Q: How does a nanobody grip a surface where acidic side chains surround an exposed leucine? That is the problem posed by this site on the FAD assembly factor SdhE, from Gammaproteobacteria.

Target: MSEQNLNAEEHIRRLRWHCRRGIKEVEVLLVPFFEERYTQLNPQDQQRFELLLEQHDVDMFEWFTHRSKPEDPDLAHIVSLVLSRVGS

Starting nanobody: EVQLVESGGGVVQPGGSLRLSCAASGFTLSDVLMYWYRQAAGIERELIARISRRGFYYYVDSVKGRFTISRDNSENTMYLQMNSLRAEDTGLYYCAKDHPYYSDRRHKIWGQGTLVTVSS

Predicted complex (target, then binder):
């Protein structure tokens, strides 16, 4: 983890990079949601998306495919928003 | 070796306060998500608070406004300040971090727990 004196553009670039995942089913949901919706989210939902990016791919895969639910309501909320873009 | 050690539990009257500590070793506490869970007799551990690496806080509704999570990076220690304690807050309190490869509850790295008893 590198510490940087981030401006808004560098922060966005870092988040975009972190949307790339090892499980394609997860990546194809995260990348378009980020590109289309992230900057329009309120600050709390932006924090929720950042929290989601800290999660492991296999957990997100289970959440996005409804095989399990997150314990953390902030994660449950943002998972729902990500899925709502595609009509689930 | 990764370890978490909880302390600060005890017996307190309703309305009282306690501060729990979670001393971490083997990793830098501020680099990861950290959690507080509690377990009342006969039920599953419940997530009650979480702090993300960037300071994004979560509190379960039953403790919101009464409990505050914080960190002291110089001591590599997380705290849970518990105010206005109620009988239903009685239980074992655990700090936790995620496993490097899995985030599910069964794979979290746990401390031993510290007992909080709220009674007259």
């Amino acid at each position: 983890m590198s510490e940087q004196n981030l401006n808004a553009e560098e922060h966005i670039r870092r988040l975009r990079w972190h949307c790339r995942r090892g499980i394609k089913e997860v990546e194809v949901l995260l990348v378009p949601f980020f590109e289309e919706r992230y900057t329009q989210l309120n600050p709390q939902d932006q924090q929720r998306f950042e929290l989601l990016l800290e999660q492991h791919d296999v957990d997100m895969f289970e959440w996005f495919t409804h095989r399990s639910k997150p314990e953390d309501p902030d994660l449950a909320h943002i998972v729902s928003l990500v899925l709502s873009r595609v009509g689930s | 070796e990764v370890q978490l050690v909880e302390s600060g539990g005890g017996v307190v009257q309703p309305g009282g306060s306690l501060r729990l500590s979670c001393a971490a070793s083997g990793f830098t506490l501020s680099d990861v998500l950290m959690y507080w869970y509690r377990q009342a007799a006969g039920i599953e551990r419940e997530l009650i608070a979480r702090i993300s690496r960037r300071g994004f806080y979560y509190y379960v509704d039953s403790v919101k406004g009464r409990f505050t999570i914080s960190r002291d990076n110089s001591e590599n220690t997380m705290y849970l300040q518990m105010n206005s304690l109620r009988a239903e807050d009685t239980g074992l309190y655990y700090c936790a971090k995620d496993h490097p490869y899995y985030s599910d509850r069964r794979h979290k790295i746990w401390g031993q727990g510290t007992l909080v008893t709220v009674s007259s």

A: It has to satisfy charged groups while covering greasy ones. Every structure and outcome here is a prediction, with nothing measured. Numbering runs sequentially along each chain, and residues are the binder's unless marked as the target's.

Q: Does L33F+R54L reduce affinity?

A: Yes, predicted affinity falls sharply. In CDR1, L33 rests against target L51 and E54; in CDR2, R54 pairs with target E50. The variant cannot be placed reliably, and either swap could be responsible.

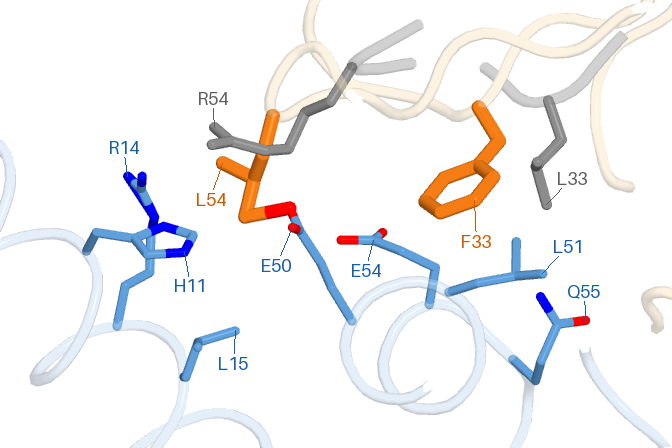
R54L and L33F near target E50, L51 and E54, with old side chains gray, new ones orange and target residues blue. The close-ups each come from a single predicted structure, whose polar contacts are dashed; the text goes by what most predictions agree on, which may be fewer bonds.

Q: How would you classify L33F+S103Y: binding increased, decreased or unchanged?

A: Greatly decreased, with no dependable pose predicted. S103 in CDR3 hydrogen-bonds to target D59 in the starting design. Bulky rings may crowd either position; L33F recurs, but never alone.

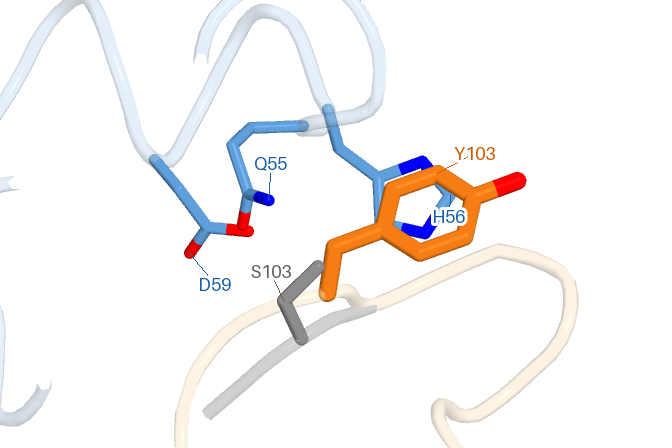
S103Y overlaid on the earlier pose, near target Q55, H56 and D59.

Q: Is V32N+R53S+H99S expected to increase affinity?

A: Yes, an increase is expected, and this becomes the current lead. Where R53 in CDR2 only grazes target E54, serine hydrogen-bonds to it through backbone and side chain, plausibly helping. Position 32 in CDR1 still has no steady contact, S99 in CDR3 keeps the backbone bond to target H56, and S103 loses its bonds to target D59.

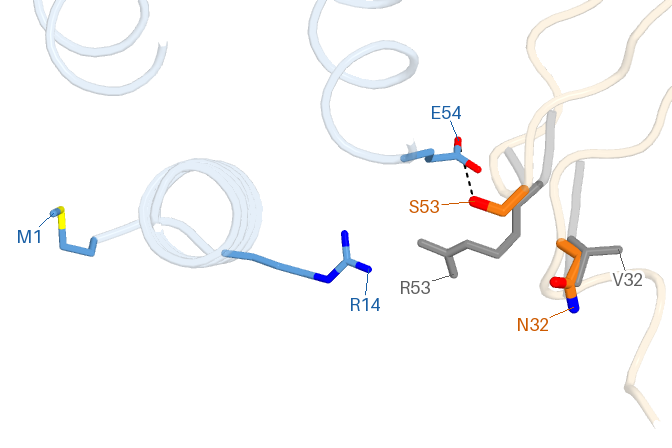
R53S and V32N with target M1, R14 and E54.

Q: Is R54T+R106G worth making?

A: Probably: a gain is predicted, and both swaps carry forward. T54 gives up the salt bridge to target E50 but removes a positive charge beside target R14. G106 in CDR3 makes a backbone hydrogen bond to target D59. Either could help.

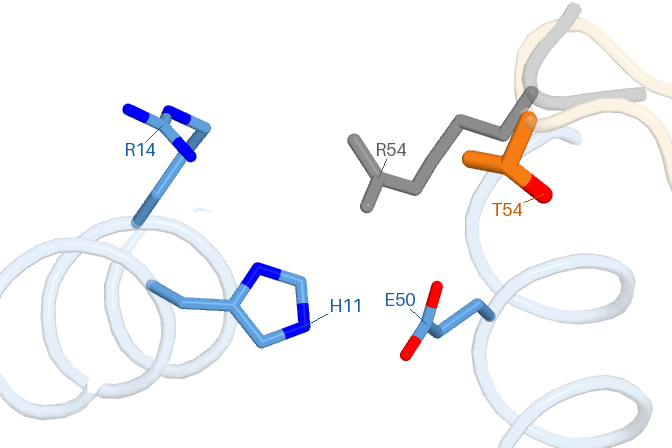
R54T with target H11, R14 and E50.

Q: Does R50G+S52A give the target a stronger partner than the current lead?

A: No, a far weaker one is predicted, with no settled pose. In CDR2, R50 lies against target L51 and forms salt bridges with target D72 and D74, while S52 makes only glancing contact. Losing the arginine is the likelier cause.

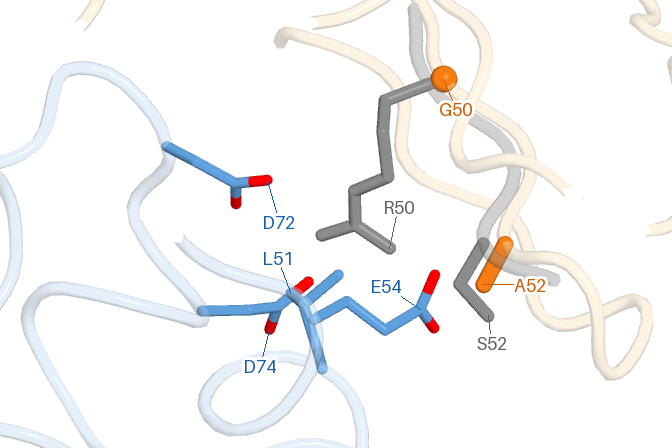
R50G and S52A overlaid on the earlier pose, near target L51, E54, D72 and D74.

Q: Is binding lost with Y57I+D98L?

A: No, predicted binding improves, making this the current lead. L98 in CDR3 nestles against target H56, which aspartate hardly reaches, so a nonpolar neighbor may suit that ring. I57 in CDR2 drops a faint contact with target D74, and L33 regains contact with target E54.

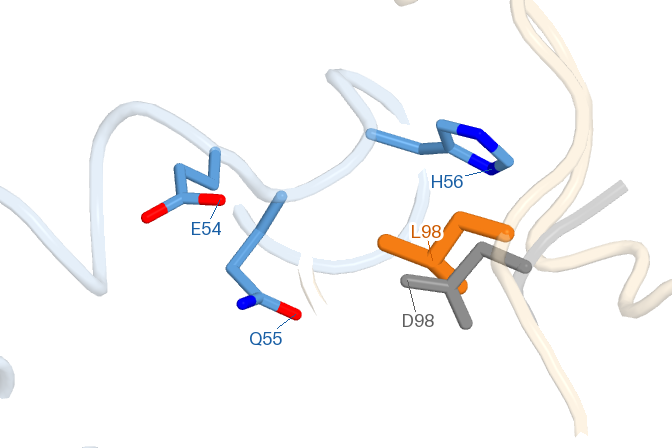
D98L with target E54, Q55 and H56.

Q: Does F56W+Y102Q+G106N reduce affinity?

A: Yes, modelled affinity drops. W56 in CDR2 keeps phenylalanine's contacts with target Q47, R48, L51 and D74. In CDR3, Q102 meets target H56 and bonds to the target's D57 backbone, while N106 has no steady partner. These contacts don't explain the drop.

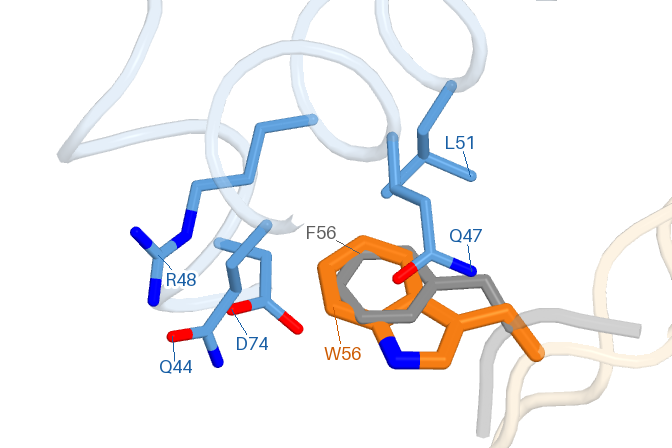
F56W with target Q47, R48, L51 and D74.

Q: Is binding increased, decreased or unchanged by G106Y+H107E?

A: Greatly decreased in the prediction, which finds no reliable placement. In the current lead, both CDR3 positions skim target H56, and G106 also brushes target D59. Tyrosine may not fit, or the acidic surface may repel glutamate.

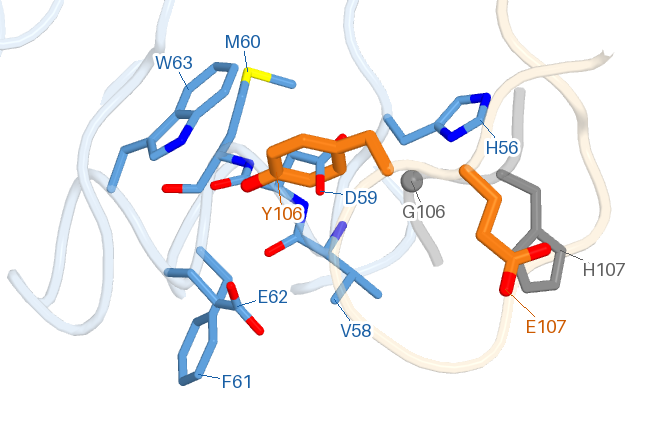
G106Y and H107E overlaid on the earlier pose, near target H56, D59 and E62.

Q: Should S52T+G106R raise affinity?

A: No, a decrease is expected. T52 leans on target L51 and R106 forms salt bridges with target D59 and E62, but S53 loses its hydrogen bonds to target E54. That loss may outweigh the new charge pairs.

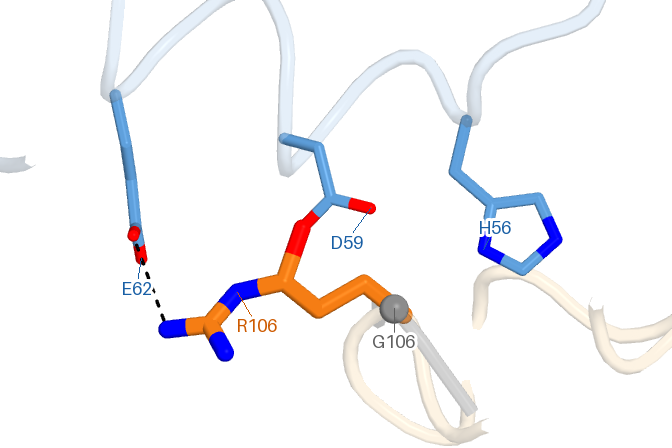
G106R with target H56, D59 and E62.

Q: What about F56Y+K108H? Worth it?

A: Probably not; binding is predicted to fall steeply. The binder shifts, Y56 leaves the patch around target L51, L33 leaves target E54, and position 108 in CDR3 loses its light touch on target E71. The added hydroxyl may suit phenylalanine's niche poorly.

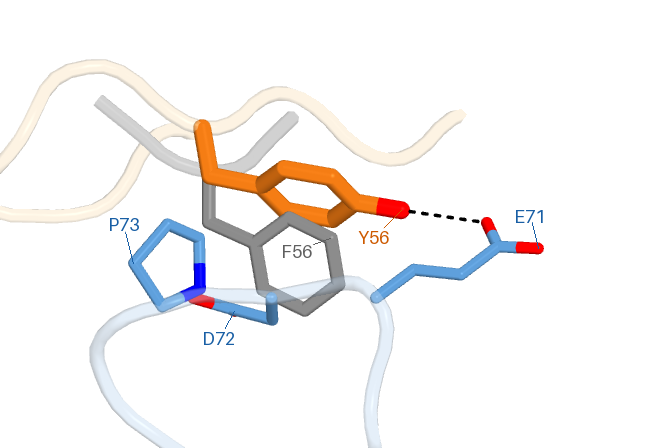
F56Y, with the old binder overlaid on the new pose, near target E71, D72 and P73.

Q: Would F56Q+Y102T make a stronger partner?

A: No, a much weaker one is predicted, its position uncertain. Y102 only skirts target H56 and D57, so removing the F56 ring from target L51 and its neighbors seems the greater cost.

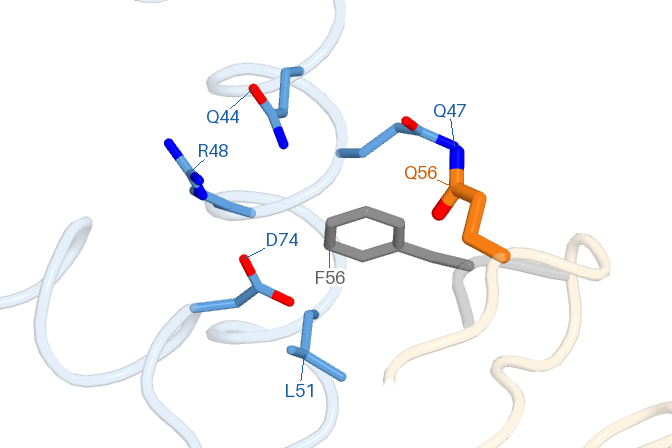
F56Q overlaid on the earlier pose, near target Q47, R48, L51 and D74.

Q: Does S52R+H107L cost binding?

A: Yes, computed binding declines heavily, and no clear pose emerges. S52 sits just beside target L51 and E54, where arginine may lack room, though replacing H107 near target H56 could also matter.

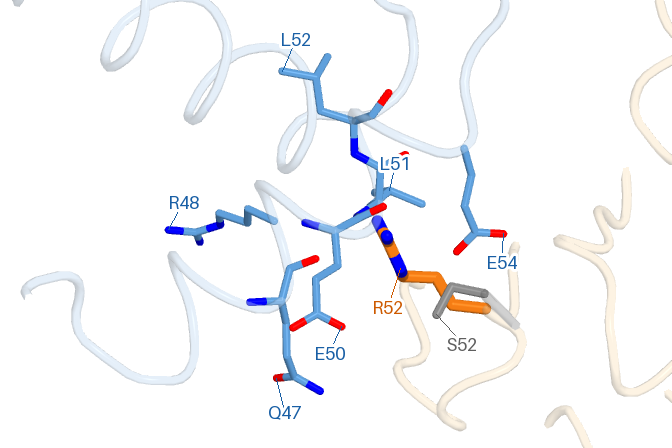
S52R overlaid on the earlier pose, near target E50, L51 and E54.

Q: Does S53N+Y58H+G106Y lower affinity?

A: Yes, predicted affinity plunges, leaving no trustworthy pose. The design replaces the serine bonded to target E54, the CDR2 tyrosine lying against target P73 and the glycine near target D59. Their effects cannot be separated.

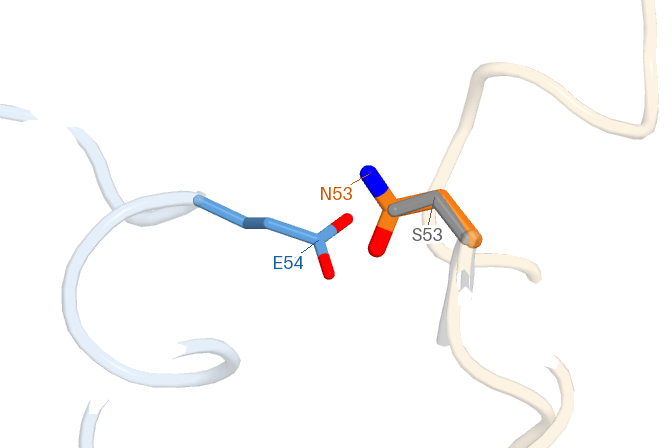
S53N overlaid on the earlier pose, beside target E54.

Q: How would you classify the effect of L33M+R50N?

A: A large predicted decrease, without a dependable pose. Both original residues cover target L51, and short, neutral asparagine cannot reproduce arginine's salt bridges to target D72 and D74, a likely cost.

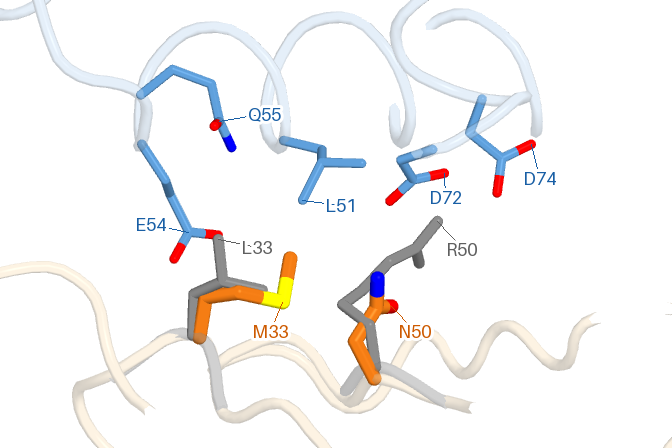
L33M and R50N overlaid on the earlier pose, near target L51, E54, D72 and D74.

Q: Is D104P+G106R expected to increase affinity?

A: No, essentially no change is expected, so the current lead stays. P104 in CDR3 drops a marginal contact with target V58, and R106 rests on target H56 without salt bridges. Arginine seems tolerable here, casting suspicion on S52T earlier.

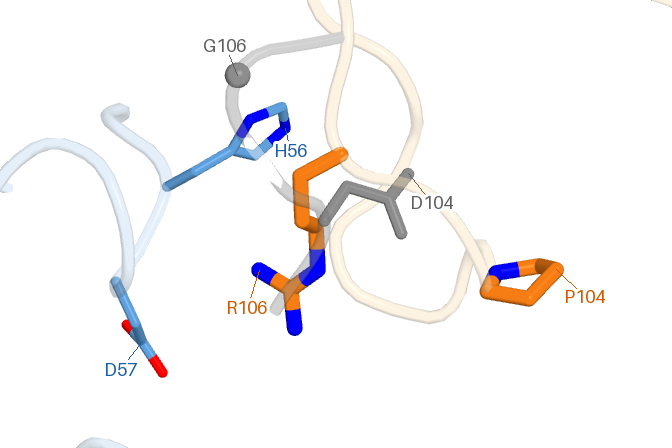
G106R and D104P, with the old binder overlaid on the new pose, near target H56 and D57.

Q: Is R50Y+Y58P worthwhile?

A: Probably not; a large loss is predicted, with no convincing placement. Tyrosine lacks the charge that pairs with target D72 and D74, while proline removes the aromatic ring from target P73 and may distort the backbone.

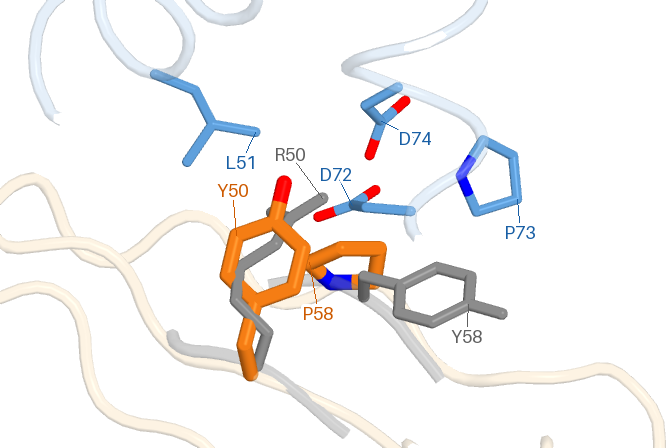
R50Y and Y58P overlaid on the earlier pose, near target L51, D72, P73 and D74.

Q: Does Y35A+Y102H+R105P offer the target a stronger partner?

A: No, a far weaker one in the model. A35 in CDR1 loses a faint contact with target Q55, and P105 in CDR3 leaves target V58. The binder shifts, gaining contacts that include H102 against target G22, I23 and D57. However, L33 leaves target L51 and framework Y37 loses its hydrogen bond to target E71, apparently a poor trade.

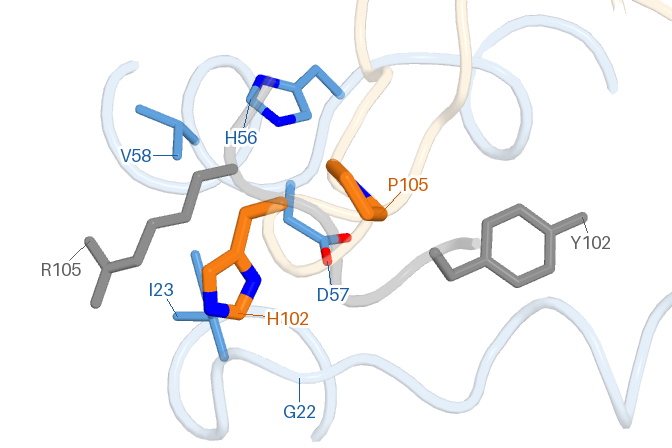
Y102H and R105P, with the old binder overlaid on the new pose, near target G22, I23, D57 and V58.

Q: Is binding lost with L98P+Y101T?

A: No, it is predicted to hold, and the current lead stays. In CDR3, P98 loosens the contact with target H56, which position 101 still only grazes. K108 gains a salt bridge to target E71, perhaps compensating.

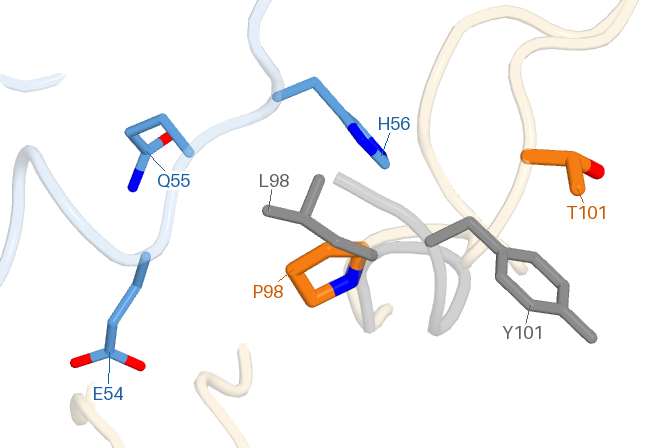
L98P and Y101T with target E54, Q55 and H56.

Q: Which design ranks highest overall?

A: The one carrying V32N+R53S+R54T+Y57I+D98L+H99S+R106G. It is predicted to bind far better than the start, with a confidently modelled interface.

Its sequence: EVQLVESGGGVVQPGGSLRLSCAASGFTLSDNLMYWYRQAAGIERELIARISSTGFIYYVDSVKGRFTISRDNSENTMYLQMNSLRAEDTGLYYCAKLSPYYSDRGHKIWGQGTLVTVSS

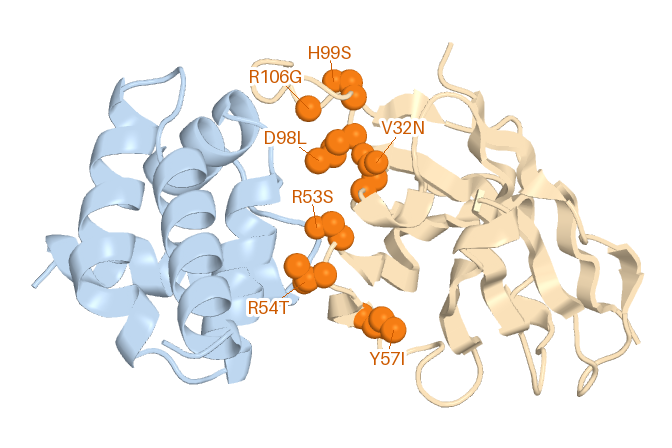
The whole final complex, target pale blue and binder pale orange, with side chains that differ from the start as orange spheres.

Q: What does this target want from a binder?

A: The predictions favor nonpolar L33 and F56 around target L51, with positively charged R50 reaching target D72 and D74. Framework Y37 hydrogen-bonds to target E71, while L47 and aromatic Y58 cover the target's E71 to P73 stretch. Small, polar S53 bonds to target E54, nonpolar L98 and the S99 backbone hold target H56, and R105 lies against target V58.

Because the swaps come in groups, individual preferences are inferences. Still, the predictions disfavor designs that replace L33, R50, F56 or Y58, enlarge S52, or put tyrosine at 106. Positive charge beside target R14 also looks best avoided, as do new contacts that come at the expense of those around target L51 and E54.